Q: Which surface of the target, a cupin domain-containing protein, does this nanobody cover?

Target sequence: MGYRIVDPDDVEVPEGRPCEYRSLTDAGDLDNMAVNLFRADPGEQVPLAYHYHETQEEAFFVLSGTLSVETPERTYEVPEGHLFTVDPESPQRAHNPEDADERVELLAVGAPPAPDDAVAYDPEDD

Starting nanobody: QVQLQESGGGLVQAGGSLRLSCAASGTTLNRVLAGWYRQAPGKEREFVATIVGRRNTDYADSVKGRFTISRDNAKNTVYLQMNSLKPEDTAVYYCAVFYLGDSDPKYWGQGTQVTVSS

In silico complex, binder last:
């Protein structure tokens, strides 16, 4: 039994990510879901790679700016205040285009937590 | 359990070449971003190169044009081809993999020494 308040400003921003990333999952001591905050400047991407999860559902709630999401069928634009959801086995690359006017900020939720279920997706060159 | 085993280090003269190998077990390369990092004595570990997928590579400015990262999925092995080596490249070179669903380096190799003599 326990309750916690997490201030994102107290959460460490690790190096080596394609954009500013904060694990609210670890700071909040969550075991059954991932909750992470991302801030992507123009030209940055959210994930390490274009990918899909084998079992995890993902949801992106856009806090500010507009999130662009590449998928095999099309590119989606997700405006501020909207939720984008991703089924398992659905390849995607969430990013902020290089020509965007502002950074995008989003809250990402994933369940179940499965760090080894993500697989790199290589879209065909043509 | 993911295990990484580096090989191919050694002593080489400036201007020479070496090829480092990193054999992975306990995962497959399509689930990870793989990379090479190095640490010279008394310095912090620094980024050298990463690869994810077939063609998505990135390099530190100090090695661009001289080093090439690649992978062989059938052998589950990542390579670093190092050409035009300089004494400044002397370091312990570490292989690392990051699960694509995770933000932090998950697994590191033991390191292999590269020494470039003038």
């Amino acid at each position: 039994m326990g309750y916690r308040i997490v201030d994102p400003d107290d959460v460490e921003v690790p190096e080596g990510r394609p954009c500013e990333y904060r694990s609210l999952t670890d700071a909040g001591d969550l075991d059954n879901m991932a909750v992470n905050l991302f801030r992507a400047d123009p030209g940055e991407q959210v994930p390490l790679a274009y990918h899909y999860h084998e079992t995890q559902e993902e949801a992106f709630f856009v806090l500010s700016g507009t999130l662009s999401v590449e998928t095999p069928e099309r590119t989606y634009e997700v405006p501020e205040g909207h939720l984008f959801t991703v089924d398992p086995e659905s390849p995607q690359r969430a990013h902020n285009p290089e020509d965007a006017d502002e950074r995008v900020e989003l809250l990402a939720v994933g369940a179940p937590p499965a760090p080894d279920d993500a697989v790199a997706y290589d879209p065909e060159d043509d | 359990q993911v295990q990484l085993q580096e090989s191919g280090g050694g002593l080489v003269q400036a201007g020479g070449s070496l090829r480092l190998s990193c054999a992975a077990s306990g995962t497959t390369l399509n689930r990870v971003l793989a990379g090479w990092y190095r640490q010279a004595p008394g310095k912090e570990r620094e980024f050298v190169a990463t690869i994810v997928g077939r063609r998505n590579t990135d390099y530190a400015d100090s090695v661009k044009g001289r080093f090439t990262i690649s992978r062989d999925n059938a052998k589950n092995t990542v390579y670093l081809q190092m050409n035009s080596l300089k004494p400044e490249d002397t370091a312990v070179y570490y292989c690392a993999v990051f699960y694509l669903g995770d933000s932090d380096p998950k697994y590191w190799g033991q390191g292999t020494q590269v020494t470039v003599s003038s």

A: Mostly loops and nearby strands: a hydrophobic patch at the target's Leu48 and Ala49, an acid-rich stretch from Pro115 to Asp122, and Glu54, Arg17 and Tyr21. Every structure and binding effect here is computed, not measured. Numbering runs sequentially along each chain rather than by an antibody scheme. All swaps are in the nanobody, and each candidate is built on and compared with the template, the best design so far.

Q: True or false: Asn30 to Tyr with Arg55 to Lys would boost affinity.

A: False; predicted affinity drops sharply. Asn30, in CDR1, rests on the target's Val119 and shares a backbone hydrogen bond with its Ala120, while Arg55, in CDR2, only grazes its Asp122. A bulky ring might disturb that backbone pairing, but the candidate has no reliable placement to check.

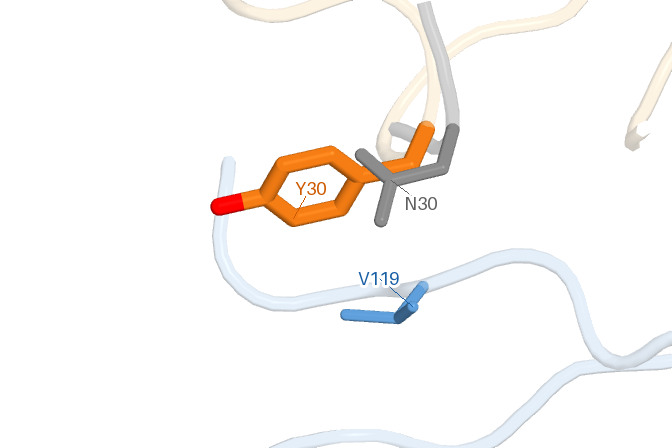
Asn30 to Tyr beside the target's Val119, with the old side chain gray, the new one orange and target residues blue. Only one of the repeated predictions is pictured each time, with dashes for its possible hydrogen bonds; only those that persist from model to model count as bonds in the text.

Q: How does a candidate with Leu33 to Trp and Asp104 to Leu bind?

A: Much more weakly than the template, by prediction, with no dependable pose. Leu33, in CDR1, lies against the target's Leu48, whereas Asp104, in CDR3, has no lasting contact. Tryptophan may be too large for that leucine pairing, though either swap could be responsible.

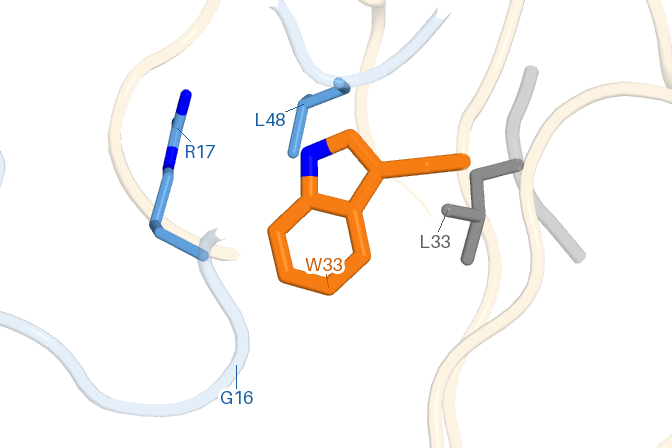
Leu33 to Trp, with the target's Gly16, Arg17 and Leu48.

Q: If we make Tyr99 to Leu and Asp104 to Gly, do we lose affinity?

A: No, predicted affinity holds about level, so the template stays. In CDR3, Tyr99 lies against the target's Pro115 and Asp116; the smaller leucine only brushes them and Leu48. Position 104 makes no steady contact either way. The binder's Phe98 gains contact with the target's Leu48, perhaps compensating, while its Ser103 leaves the target's Arg17.

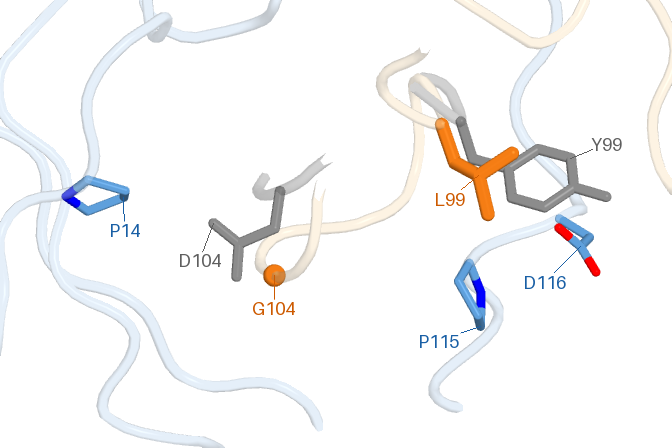
Tyr99 to Leu and Asp104 to Gly, with the target's Pro14, Pro115 and Asp116.

Q: True or false: Arg31 to Ser with Ser103 to Thr would raise affinity.

A: False; modelled affinity falls steeply, and the placement becomes uncertain. Arg31 forms a salt bridge with the target's Glu54, hydrogen-bonds to its Asp116 backbone and leans on its Val119. Serine has neither the charge nor the reach for this. Threonine also adds a branch where Ser103 meets the target's Arg17 and hydrogen-bonds to its Tyr21.

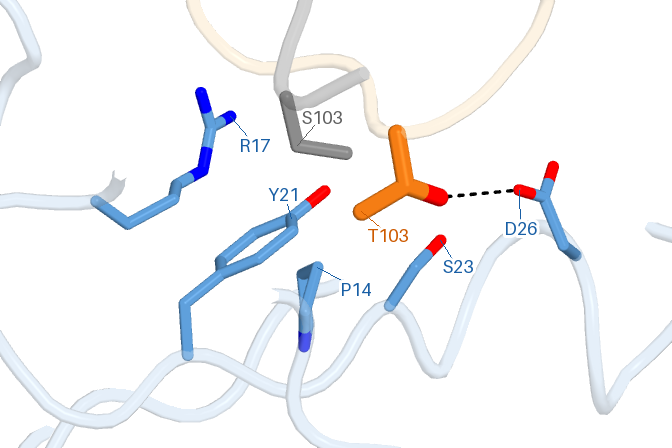
Ser103 to Thr, near the target's Arg17, Tyr21 and Ser23.

Q: Describe the binding with Val52 to Pro and Asp102 to Ile.

A: It is predicted to be far weaker, with no trustworthy pose. Val52 sits against the target's Ala49, and Asp102 against its Pro115. Proline could distort the CDR2 backbone, and isoleucine removes a charge from CDR3, but their effects cannot be separated.

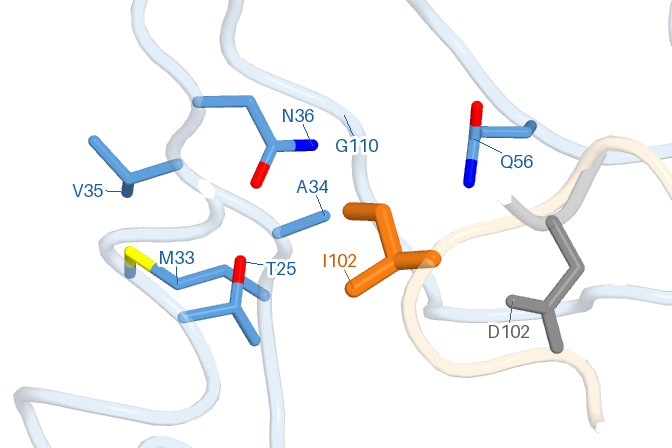
Asp102 to Ile, laid onto the template's pose, near the target's Thr25, Ala34 and Asn36.

Q: Do Tyr99 to Phe and Leu100 to Tyr cost affinity?

A: Yes, predicted affinity falls a long way, and no clear pose emerges. Leu100 nestles among the target's Leu48, Val119 and Ala120, where tyrosine may not fit. Phenylalanine keeps the ring that meets the target's Pro115, so suspicion leans toward position 100.

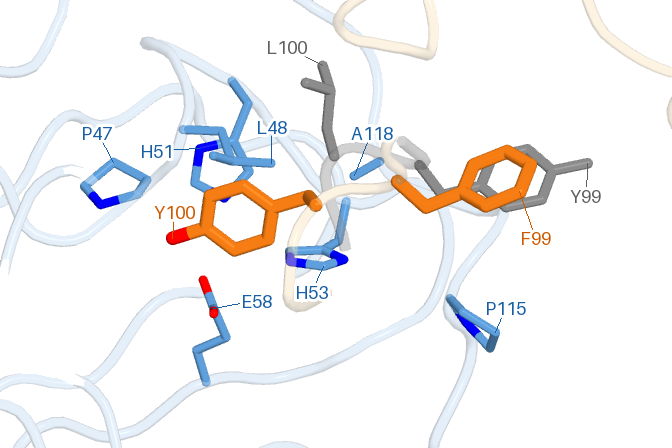
Leu100 to Tyr and Tyr99 to Phe, laid onto the template's pose, near the target's Leu48, His53 and Pro115.

Q: True or false: Arg55 to Leu with Ser103 to Ala would improve affinity.

A: False; computed affinity stays about level, and neither swap is kept. Leu55 gives up a faint touch on the target's Asp122. Ala103 still rests on the target's Tyr21 but loses the hydrogen bond and the Arg17 contact, and the binder's Asp102 leaves the target's Pro115. These contacts seem dispensable here.

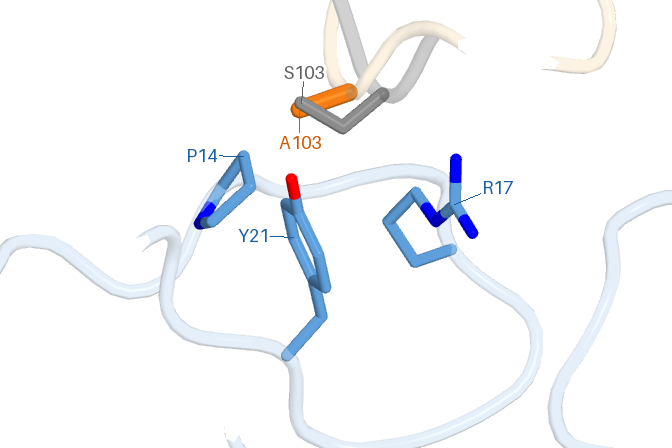
Ser103 to Ala, with the target's Pro14, Arg17 and Tyr21.

Q: How does Tyr99 to Lys with Gly101 to Tyr compare with the template?

A: It is expected to bind much more weakly, and cannot be placed with confidence. Gly101 skims the target's His53, Pro115 and Ala118, which may leave little room for a ring. Lysine also replaces Tyr99's flat contact with the target's Pro115 by a flexible, charged chain.

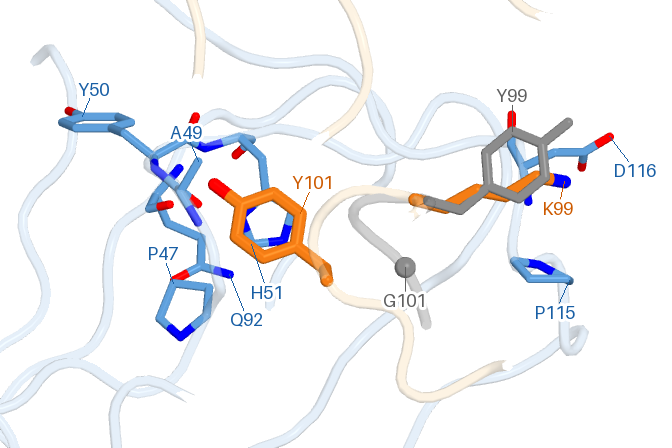
Gly101 to Tyr and Tyr99 to Lys, laid onto the template's pose, near the target's Tyr50, His51 and Pro115.

Q: If we make Gly53 to Asp and Gly101 to Ser, do we lose affinity?

A: No, we gain it in the prediction, and this candidate becomes the template. Where glycine only skimmed the surface, Ser101 hydrogen-bonds to the backbone of the target's Pro115. Asp53 brushes the target's Ala49 as well as the Ala120 that glycine grazed. The pose shifts: the binder's Arg54 gains a salt bridge to the target's Glu124, and its Asn56 hydrogen-bonds to Gln45 and meets Ala49. The binder's Asp102 and Ser103 lose their holds on the target's Pro115, Arg17 and Tyr21. The small hydroxyl plausibly helps, though neither swap is isolated.

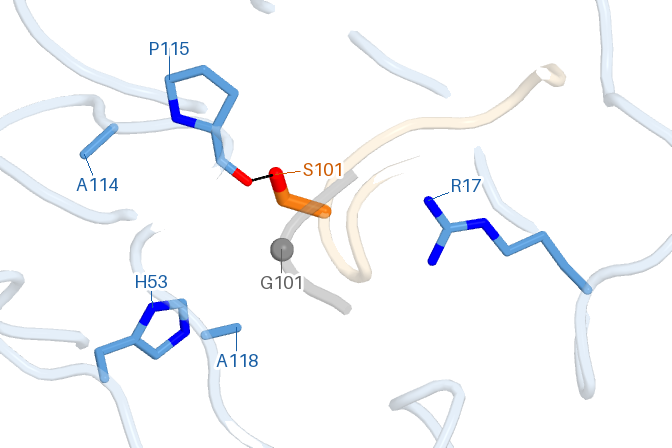
Gly101 to Ser, with the target's His53, Ala114, Pro115 and Ala118.

Q: True or false: Arg31 to Asn with Arg55 to Gly would boost affinity.

A: False; predicted affinity goes far down, leaving no reliable pose. Arg55 only grazes the target's Pro123, whereas Arg31 still bridges to its Glu54. Short, neutral asparagine cannot do that. This echoes the serine candidate and suggests the arginine matters, although both carry another swap.

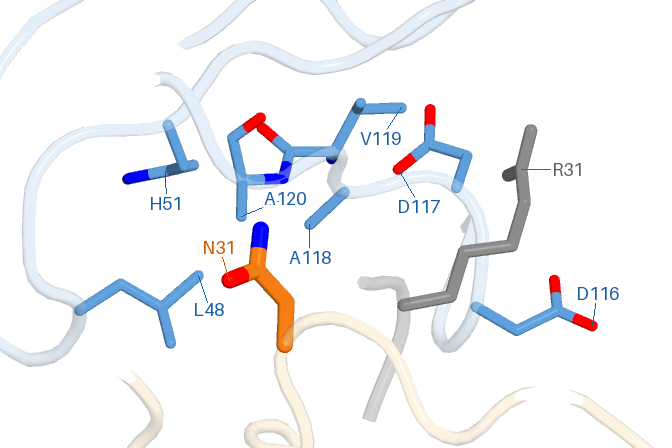
Arg31 to Asn, near the target's Asp116, Ala118 and Val119.

Q: Describe the binding with Leu33 to Tyr, Arg55 to Met and Tyr99 to Thr.

A: It is modelled as far weaker, with an unresolved placement. As with tryptophan, a ring at 33 may crowd the target's Leu48. But threonine also offers less surface to the target's Pro115 and Asp116, and methionine removes a charge near its Pro123, so the cause stays open.

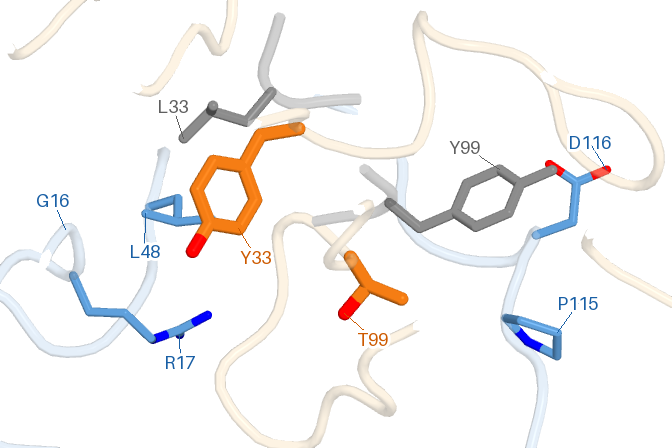
Tyr99 to Thr and Leu33 to Tyr, with the target's Leu48, Pro115 and Asp116.

Q: Do Asn30 to Asp and Asp104 to Gly lower affinity?

A: No, predicted affinity rises, and both swaps enter the template. Asp30 keeps the backbone bond to the target's Ala120 and restores the Val119 contact that Asn30 lacks in the shifted pose. Gly104 lightly touches the target's Pro115, which aspartate did not, and the binder's Ser101 now rests on that proline. A closer fit may explain the gain, with the credit undivided.

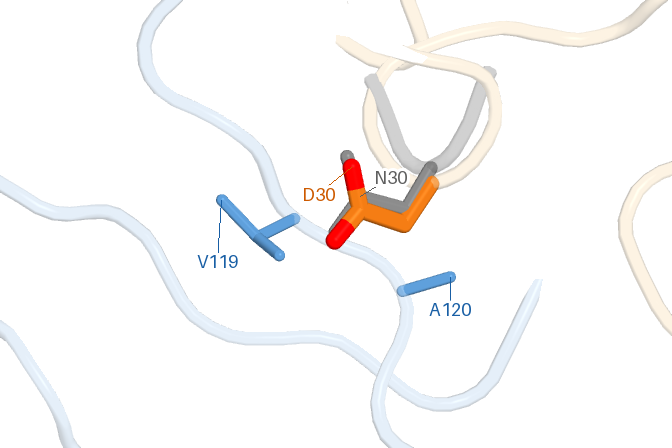
Asn30 to Asp, with the target's Val119 and Ala120.

Q: True or false: Arg55 to Thr with Leu100 to Asp would increase affinity.

A: False; computed affinity drops heavily, and the pose is in doubt. Leu100 lies against the target's Leu48 and Ala120, and putting a charge into that nonpolar contact is probably costly. Threonine also removes the long side chain now resting on the target's Pro123.

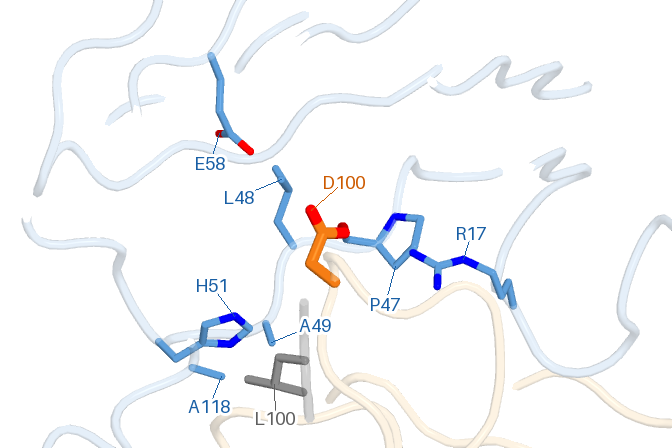
Leu100 to Asp, near the target's Leu48, Glu58 and Ala118.

Q: How does the candidate with Arg55 to His, Asn56 to Asp and Tyr99 to Trp bind?

A: Far more weakly than the template, by prediction. Trp99 keeps tyrosine's contacts with the target's Pro115 and Asp116, so the trouble probably lies in CDR2. Asp56 loses asparagine's hold on the target's Gln45 and Ala49, and His55 leaves its Pro123, only grazing Asp122. The binder's Asp53 presses against that same acid, a likely repulsion, and a new salt bridge from its Arg54 to the target's Asp125 does not make up the loss.

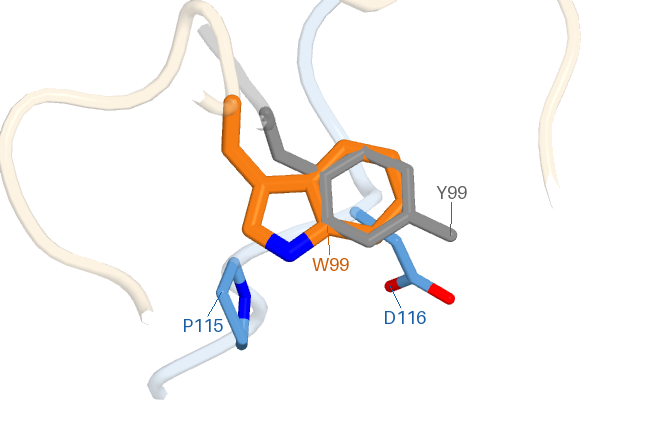
Tyr99 to Trp, with the target's Pro115 and Asp116.

Q: If we make Asn56 to Gln and Gly104 to Thr, do we lose affinity?

A: Yes, predicted affinity falls sharply, with no credible placement. Glutamine keeps the amide but may overshoot the target's Gln45, and threonine adds bulk where glycine skims its Pro115. Either could spoil the fit.

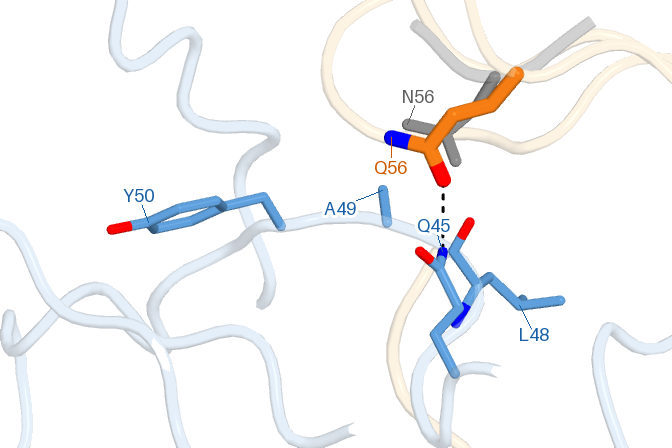
Asn56 to Gln, with the target's Gln45, Leu48, Ala49 and Tyr50.

Q: True or false: Arg54 to Glu, Asn56 to Thr and Tyr99 to Leu would boost affinity.

A: False; modelled affinity is far lower, and the pose uncertain. Arg54 pairs with the target's Asp122, which glutamate would likely repel, and threonine removes the amide that reaches its Gln45. Leu99 is tolerated in an earlier candidate, so the CDR2 swaps look the likelier cause.

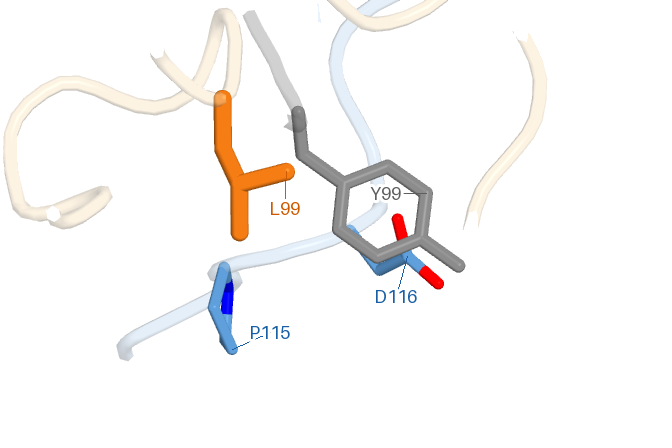
Tyr99 to Leu, with the target's Pro115 and Asp116.

Q: Describe the binding with Arg55 to His, Asn56 to Pro and Tyr99 to Arg.

A: It is predicted to be much weaker, with no settled pose. Proline cannot supply Asn56's hydrogen bond to the target's Gln45 and may bend CDR2. The side chains resting on the target's Pro123 and Pro115 change too, so no single swap can be blamed.

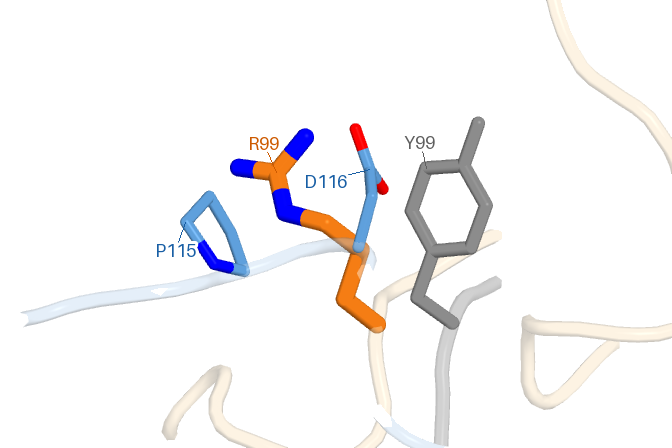
Tyr99 to Arg, with the target's Pro115 and Asp116.

Q: Do Arg54 to Lys, Ser103 to Asp and Pro105 to Asp cost affinity?

A: No, predicted affinity improves, and the template takes all three. Ser103 has no steady contact in the previous template, whereas Asp103 hydrogen-bonds to the target's Tyr21, Ser23 and Thr25, whose hydroxyls suit a carboxylate. The binder's Asp102 gains a salt bridge to the target's Arg17, and its Ser101 bonds to the Ala118 backbone. This polar network seems to outweigh Lys54 losing the bridge to the target's Asp122 and Tyr99 leaving its Pro115. Position 105 makes no steady contact before or after, though it could affect the loop's shape.

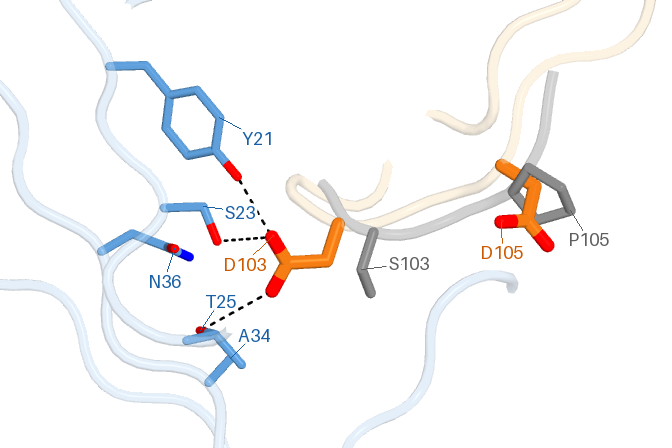
Ser103 to Asp and Pro105 to Asp, near the target's Tyr21, Ser23 and Thr25.

Q: Which design is best overall?

A: That last candidate, predicted to bind far better than the start, with moderate confidence in its interface. It carries Asp30, Asp53, Lys54, Ser101, Asp103, Gly104 and Asp105.

Final nanobody: QVQLQESGGGLVQAGGSLRLSCAASGTTLDRVLAGWYRQAPGKEREFVATIVDKRNTDYADSVKGRFTISRDNAKNTVYLQMNSLKPEDTAVYYCAVFYLSDDGDKYWGQGTQVTVSS

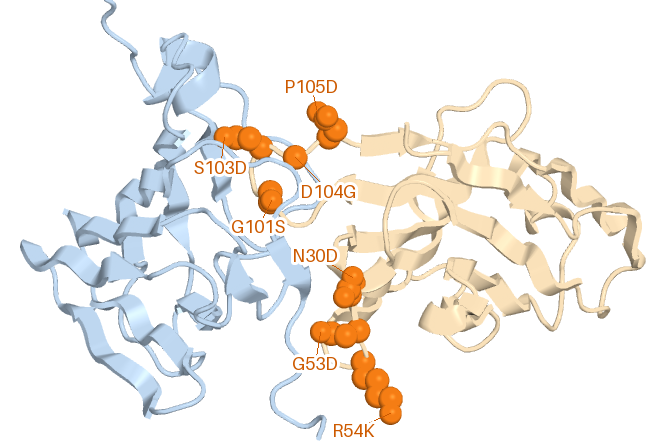
The final complex, target pale blue and binder pale orange, with side chains that differ from the start as orange spheres.

Q: What does this target want from a binder?

A: The predictions favor a long, positive Arg31 for the target's Glu54, and a compact residue at 30, its backbone paired with the target's Ala120. They favor medium-sized hydrophobic side chains, Leu33, Val52 and Leu100, over the target's Leu48 and Ala49, with Asn56 reaching its Gln45. In CDR3, they favor a small Ser101 for the target's backbone around Pro115, Asp102 for its Arg17, and Asp103 for its Tyr21, Ser23 and Thr25.

They disfavor rings at binder positions 30, 33, 100 and 101, a charge at 100, shortening Arg31, replacing Asn56, and an acid at 54 facing the target's acidic stretch. Like charges remain between the binder's Arg55 and the target's Arg93, and between its Asp102 and the target's Glu58. Since every candidate combines swaps, each of these preferences is an inference.